# Tuning a minibinder against an Archangium PepSY domain-containing protein

The target is a PepSY domain-containing protein from Archangium.

Target sequence: MYPEPPNSVQQELGYRDVVRIGQEYAVSSGYDVVEVAEAVQVRPNYWRIRFGLAPQGSGRLLDVEFDQAQRQVVGSTEVGGAAGRVTPGP

Starting minibinder: LSAAERRGRRLVRALAAQGDEWLVMQQINILRNNGGDPARVRKMAAAVRKYLPDKPDLVRFYDALVENRGDPELVRFLIRELEKAKAAMQ

Computed backbone of the complex, before any changes:
């Protein structure tokens, strides 16, 4: 018997599950998600999912960071398009 | 319980009956972060209706929140009901 849940069986999620979870989060948060631009596992159990936002082709993107170990989205940031980050020159 | 609270409890239970633990957990966090802003809640309901029409209990859940103008007491109550539902699924 383990004093805490054993980490020997942490269910890893695949690309499809991560995209579904992230898309449901983004839509339920009020975003018009029209495409999946990419989903990258940046480290074990940690994903960045990039969604394209309406209007299609606008360049508006939403990055959703999903921490599978915490079983939750831990951050989201709109980038690109009209709502994108502005990096002032040096 | 108010009529809004009774309806909301029924809708939480309907969501949980679908067996999608991720969906239930996500609504907890989304409501904590956004549920106190009626304009945001309207956007959330619209997005769910548009992009997740195959989840009618979720659509009805957000429609009920919009009808009650994001009442903070109702939002707190629904978060508690979602937490109970999450615990029962584990």
């Amino acid at each position: 018997m383990y004093p805490e849940p054993p980490n020997s069986v942490q269910q890893e999620l695949g690309y499809r599950d991560v995209v579904r979870i992230g898309q449901e989060y983004a839509v339920s948060s009020g975003y018009d998600v029209v495409e999946v631009a990419e989903a990258v596992q940046v480290r074990p159990n940690y994903w960045r999912i990039r969604f394209g936002l309406a209007p299609q082709g606008s360049g508006r993107l939403l990055d959703v960071e999903f921490d599978q170990a915490q079983r939750q989205v831990v951050g989201s940031t709109e980038v690109g398009g009209a709502a994108g980050r502005v990096t002032p020159g040096p | 319980l108010s009529a809004a609270e009774r309806r909301g409890r029924r809708l939480v239970r309907a969501l949980a009956a679908q067996g999608d633990e991720w969906l239930v957990m996500q609504q907890i966090n989304i409501l904590r972060n956004n549920g106190g802003d009626p304009a945001r809640v309207r956007k959330m309901a619209a997005a769910v209706r548009k992009y997740l029409p195959d989840k009618p209990d979720l659509v009805r859940f957000y429609d009920a929140l919009v009808e009650n103008r994001g009442d903070p007491e109702l939002v707190r109550f629904l978060i508690r009901e979602l937490e109970k539902a999450k615990a029962a699924m584990q």

All structures and outcomes here are computed predictions, with no experiment to confirm them.

## Helices 2 and 3 and the adjoining loop

The K50E mutant is built from the starting design and is predicted to be a far weaker binder. Lys50, on binder helix 3, only grazes target Asp32, yet with glutamate there the complex cannot be modelled reliably. Putting a negative charge beside an aspartate plausibly causes repulsion, and Lys50 stays.

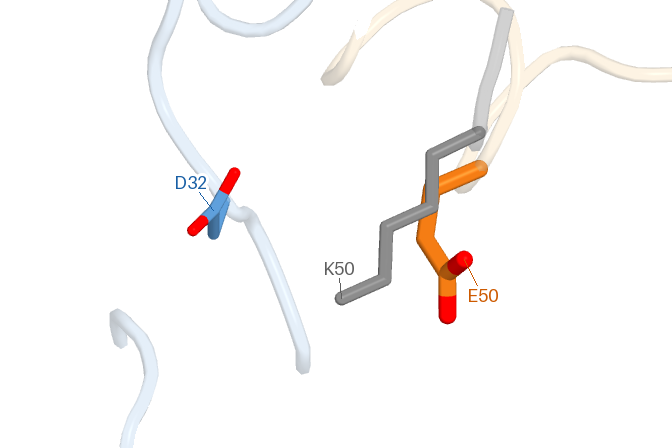
K50E beside target Asp32, with the old side chain in gray, the new one in orange and the target in blue. Only one of the repeated predictions is pictured each time, with dashes for its possible hydrogen bonds; the text counts only contacts that most of the models share.

For N34H, the binding outlook is likely positive. Asn34, on binder helix 2, has no consistent partner, whereas histidine just reaches target Ser29. The larger ring may cover a little more of the interface edge, though so light a contact is a thin explanation. This mutant becomes the best design so far.

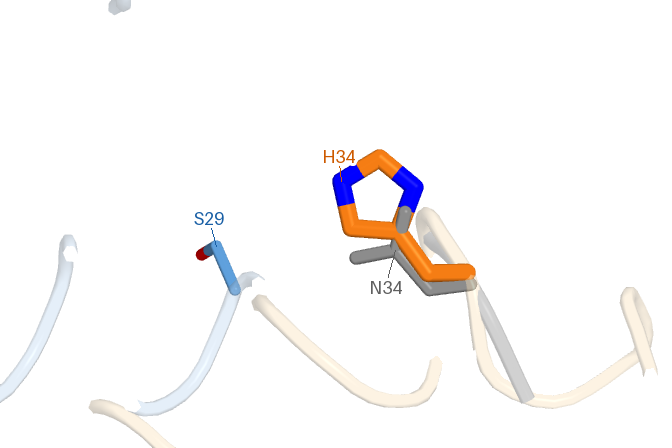
N34H next to target Ser29.

Against the best design so far, A47F likely loses on binding by a wide margin. Ala47, on binder helix 3, rests against target Val27 and Gly30, and the mutant has no dependable bound arrangement. A methyl group lets two backbones approach closely, so a phenyl ring is probably hard to accommodate. Alanine is kept.

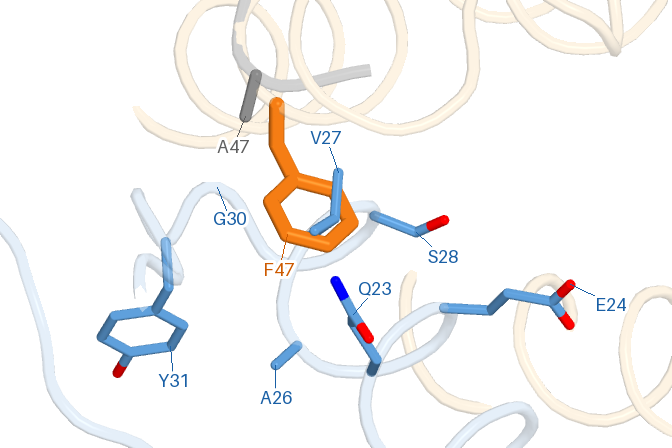
A47F laid onto the earlier design's pose, with target residues including Val27, Gly30 and Tyr31.

As for N29I, it leaves predicted affinity about where it is. On binder helix 2, the hydrogen bond from Asn29 to target Gln72 gives way to isoleucine packing against the same residue. Binder Trp22 also picks up target Gln68, while binder Met25 loses target Arg71. These exchanges may roughly cancel, and the substitution is not carried forward.

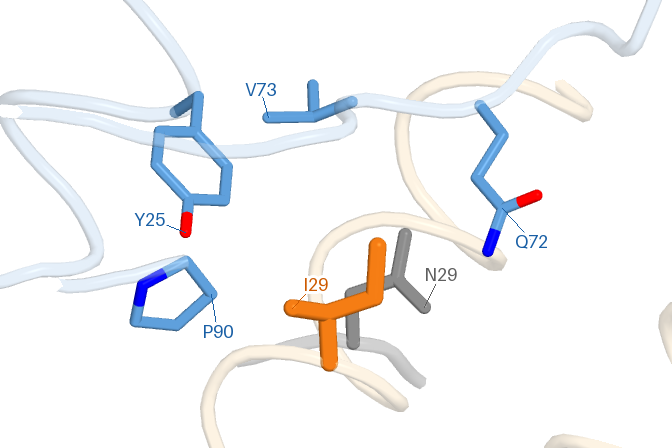
N29I among target Tyr25, Gln72, Val73 and Pro90.

L52I is likely to be very detrimental to binding relative to the best design so far. Either side chain at this binder loop position lies against target Glu24 and Val27, but other contacts disappear: binder Asn29 loses its hydrogen bond to target Gln72, and binder Met44 and Val48 come away from target Gly30 and Val27, respectively. Isoleucine branches closer to the backbone, which may shift how the whole binder sits. Leu52 stays.

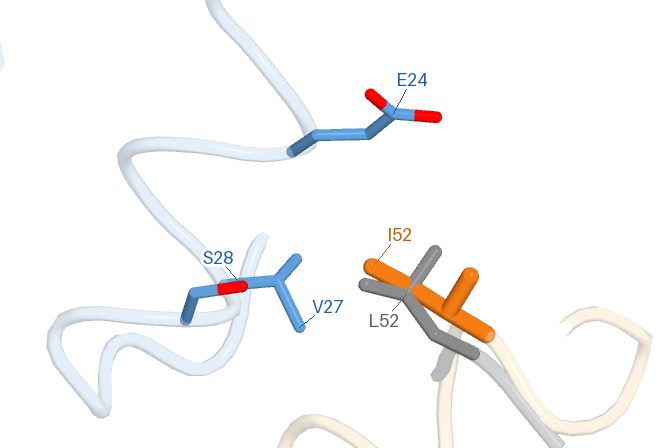
L52I with target Glu24, Val27 and Ser28.

The K43N mutant, made from the best design so far, is predicted to be the weaker binder and is dropped. Lysine and asparagine at this spot on binder helix 3 both just brush target Gly30, so the contacts do not explain the loss.

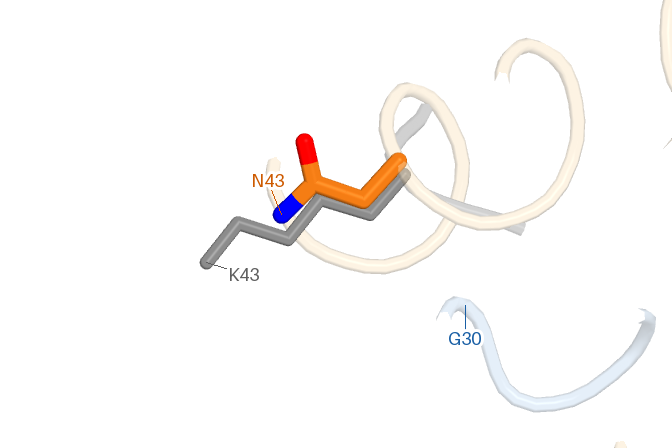
K43N near target Gly30.

With L52M and Y62R together, the predicted binding outlook is strongly negative. In the binder loop, Met52 keeps leucine's contact with target Val27 but not with Glu24. On binder helix 4, Arg62 hydrogen bonds to the backbone of target Ser28, a residue that Tyr62 only skims. Binder Asn29 loses its bond to target Gln72, and binder Val48 and Lys55 stop packing against target Ser28 and Glu24, respectively. The new bond apparently cannot offset these losses. Neither substitution can be blamed alone, and neither is kept.

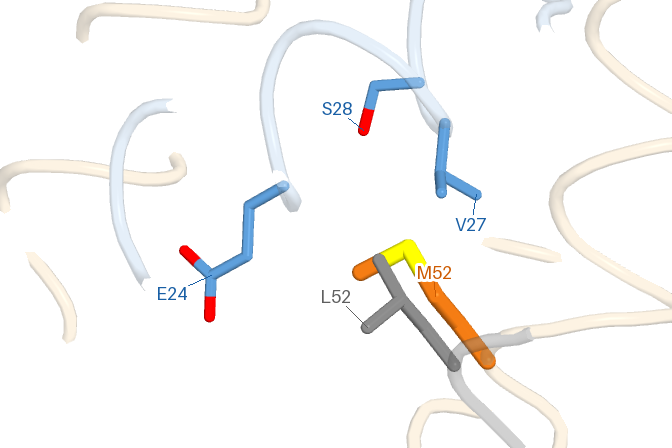
L52M with target Glu24, Val27 and Ser28.

## Helix 2 along the target helix and strands

Against the best design so far, Q26N likely wins on binding. Both amides at this position on binder helix 2 hydrogen bond to the backbone of target Ile21 and lie against target Tyr25, although asparagine gives up glutamine's packing with Ile21. Binder Met25 also moves from target Arg71 to Gln72. Making the same bond with one less methylene may cost less flexibility or seat the helix better. Q26N joins N34H in the best design so far.

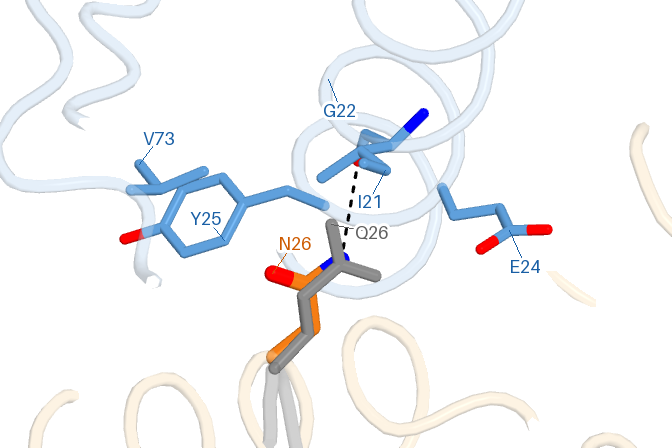
Q26N with nearby target residues including Ile21, Glu24 and Tyr25.

The pair E21S and L23A, both on binder helix 2, weakens predicted affinity. Glu21 forms a salt bridge with target Arg71, which the short, neutral serine hardly reaches. Binder Leu23 has only a glancing contact with target Glu24, and alanine has no steady one. The lost salt bridge is the more obvious suspect, but this mutant cannot separate the two effects. Both substitutions are discarded.

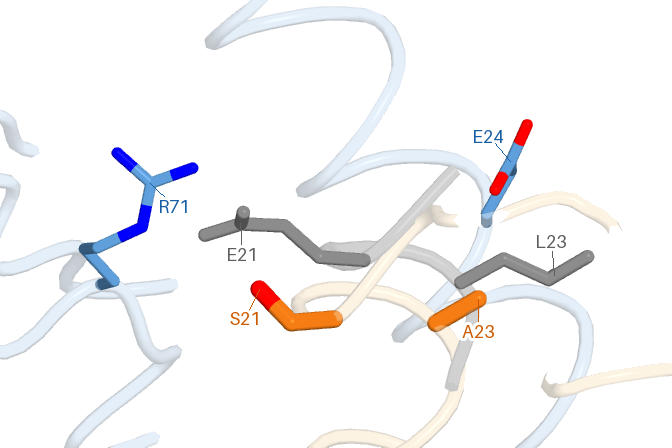
E21S and L23A with target Glu24 and Arg71.

I30M is likely to be highly detrimental to binding compared with the best design so far. Ile30, on binder helix 2, nestles against target Tyr25 and Ser28, and with methionine no convincing complex emerges. A compact, branched side chain probably fits this space better than a long, flexible one. The substitution is dropped.

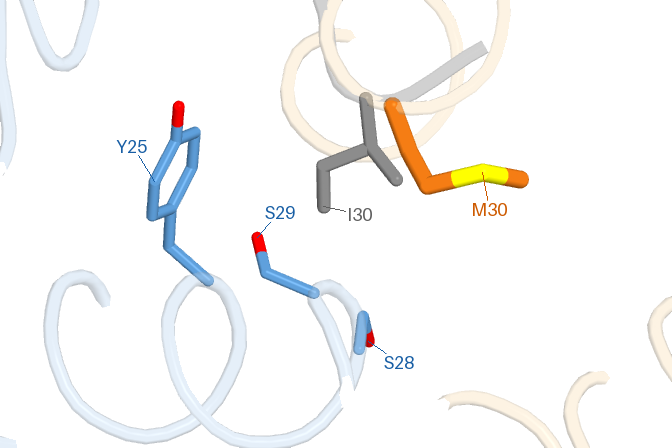
I30M laid onto the earlier design's pose, beside target Tyr25, Ser28 and Ser29.

## Helix 3 at the end of the target helix

Built from the best design so far, the M44F mutant is a far weaker binder in the prediction. Binder Met44 lies across target Ser28, Ser29 and Gly30, where the helix runs into a loop. Phenylalanine leaves the binder's placement uncertain, perhaps because a rigid ring cannot follow this contour as methionine does. Met44 stays.

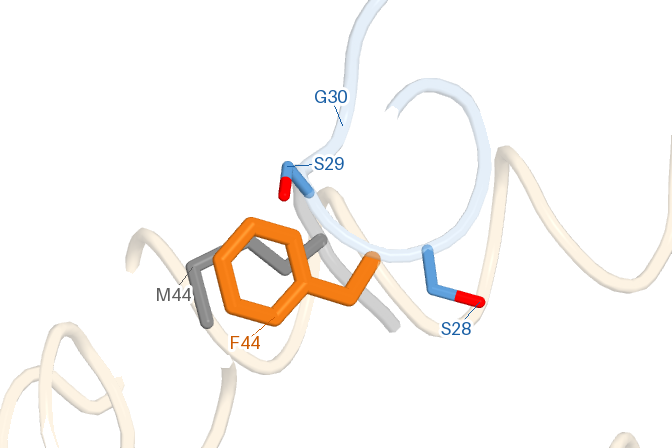
M44F with target Ser28, Ser29 and Gly30.

The binding outlook for K43R is likely neutral. Arginine, like lysine, makes only faint contact with target Gly30. Binder Asn29 gains a hydrogen bond to the backbone of target Val73, while binder Met25 loses target Gln72. Read alongside K43N, this suggests that length or positive charge matters at binder position 43, even with little direct contact. Lysine is retained.

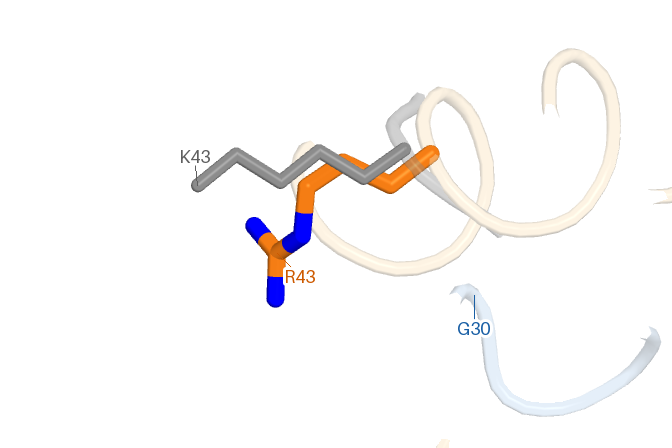
K43R near target Gly30.

Against the best design so far, V48H likely loses heavily on binding. Binder Val48 sits against target Val27 and Ser28, and the mutant cannot be placed on the target with confidence. Histidine is larger and more polar, and either property could spoil a close fit beside a valine. Val48 is kept.

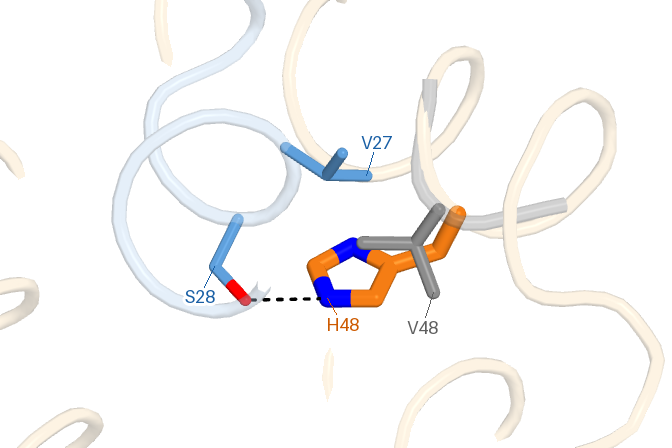
V48H with target Val27 and Ser28.

## The center and edges of the interface

Combining N26Y with K55R sharply weakens predicted affinity. Binder Asn26 normally bonds to the backbone of target Ile21 and touches target Tyr25, while Lys55, in the binder loop, packs and forms a salt bridge with target Glu24. The double mutant yields no trustworthy bound structure. Arginine preserves the charge, so crowding by tyrosine seems the likelier cause, though the two are not tested apart. Neither is carried forward.

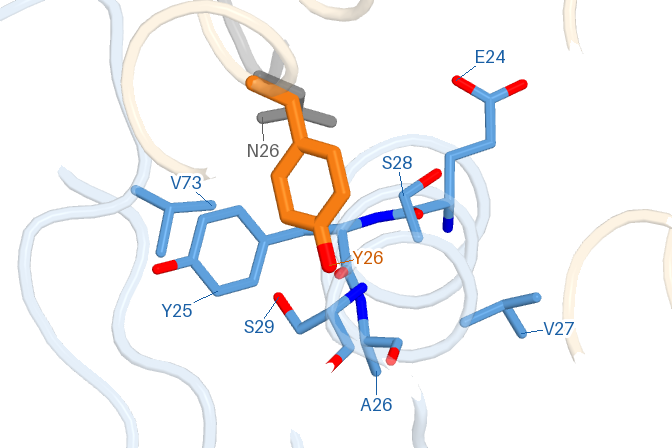
N26Y laid onto the earlier design's pose, with target residues including Glu24, Tyr25 and Ser28.

Q90E is likely neutral for binding relative to the best design so far. Gln90, the binder's last residue, scarcely meets target Arg71, and glutamate makes no lasting contact. Opposite charges might be expected to pair, but a chain end may be too mobile to hold a salt bridge. Gln90 stays.

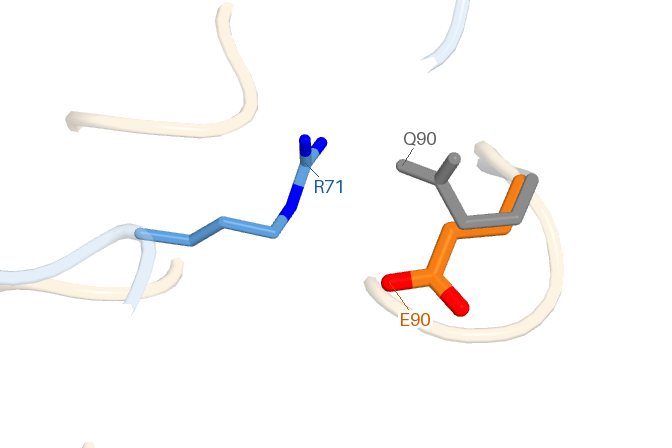
Q90E and target Arg71.

The A47Y mutant is built from the best design so far and is predicted to be the weaker binder. On binder helix 3, tyrosine keeps alanine's contact with target Gly30, loses target Val27 and reaches target Tyr31 and Asp32. Meanwhile, binder Asn29 loses its bond to target Gln72, and binder Met44 leaves target Gly30. As with phenylalanine, the ring probably interferes with close seating, although here a bound arrangement survives. Alanine again stays.

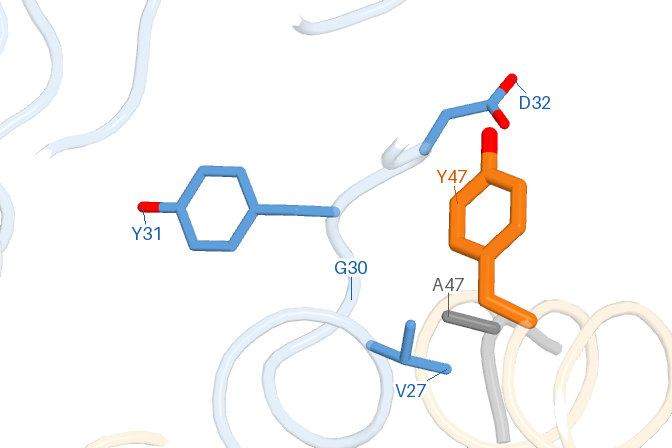
A47Y with target Gly30, Tyr31 and Asp32.

For W22I together with I30V, the binding outlook is likely positive. Both shrink side chains on binder helix 2. Ile22 keeps tryptophan's contacts with target Ile21, Phe66 and Arg71 but not Leu13, and binder Val30 still meets target Tyr25 and Ser28. Binder Gln27 and Asn33 gain hydrogen bonds to target Ser28 and Tyr25, respectively, and binder His34 settles against target Ser29, while binder Tyr62 loses target Ser28. Smaller side chains may let the helix lie closer, but the credit belongs to the pair. Both enter the best design so far.

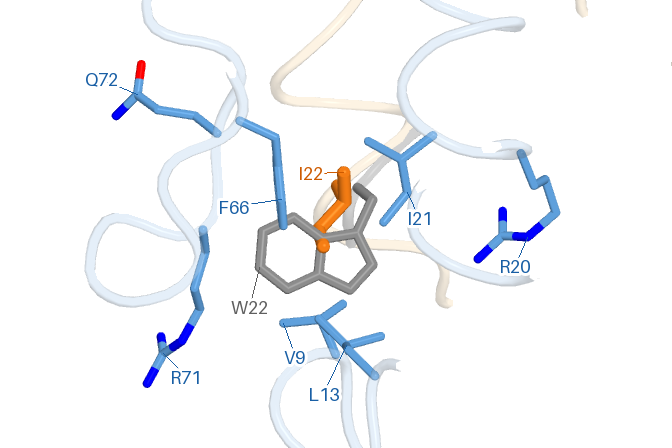
W22I with target residues including Leu13, Ile21, Phe66 and Arg71.

Against this updated design, N26F likely loses badly on binding. Phenylalanine touches target Ile21, Glu24, Tyr25 and Val73, but cannot make asparagine's hydrogen bond to the Ile21 backbone. Along binder helix 2, Glu21 loses its salt bridge to target Arg71, Ile22 its packing with target Phe66, and Asn29 its bond to target Gln72. The ring appears to wedge the helix away from the target strands, consistent with the mutant containing N26Y. Asn26 stays.

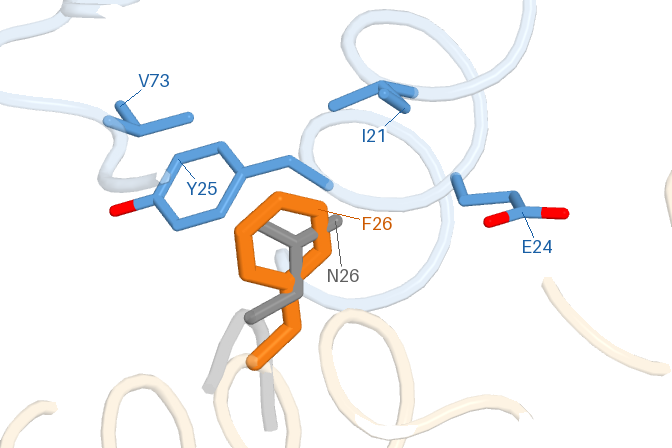
N26F among target Ile21, Glu24, Tyr25 and Val73.

## What this target wants from a binder

The best design overall carries W22I, Q26N, I30V and N34H, and is predicted to bind far better than the starting design.

Final sequence: LSAAERRGRRLVRALAAQGDEILVMNQINVLRNHGGDPARVRKMAAAVRKYLPDKPDLVRFYDALVENRGDPELVRFLIRELEKAKAAMQ

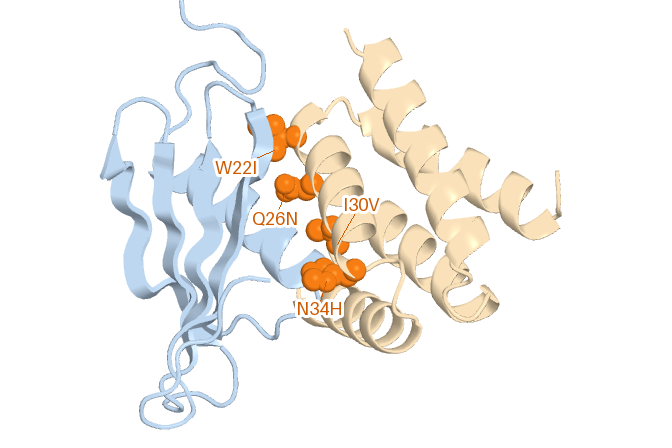
The final complex, with the target in pale blue, the binder in pale orange and side chains that differ from the start as orange spheres.

On binder helix 2, the predictions favor compact side chains: branched hydrophobic residues at 22 and 30, facing target Ile21, Phe66 and Tyr25, and a short amide at 26 that bonds to the target backbone. Around them, binder Gln27, Asn29 and Asn33 supply hydrogen bonds, and His34 covers target Ser29.

On binder helix 3 and the following loop, they favor flexible Met44, small Ala47, compact Val48 and leucine at 52, which together fit around target Glu24 and Val27 through Gly30. The favored design also keeps salt bridges from binder Asp20, Glu21 and Lys55 to target Arg20, Arg71 and Glu24, respectively, along with a long, positive side chain at 43.

The predictions argue against aromatic rings at binder positions 26, 44, 47 and 48, methionine at 30, isoleucine at 52 and a negative charge at 50. A larger side chain can touch more of this target and still lower predicted affinity, so judge each substitution by what happens to the contacts across the whole interface.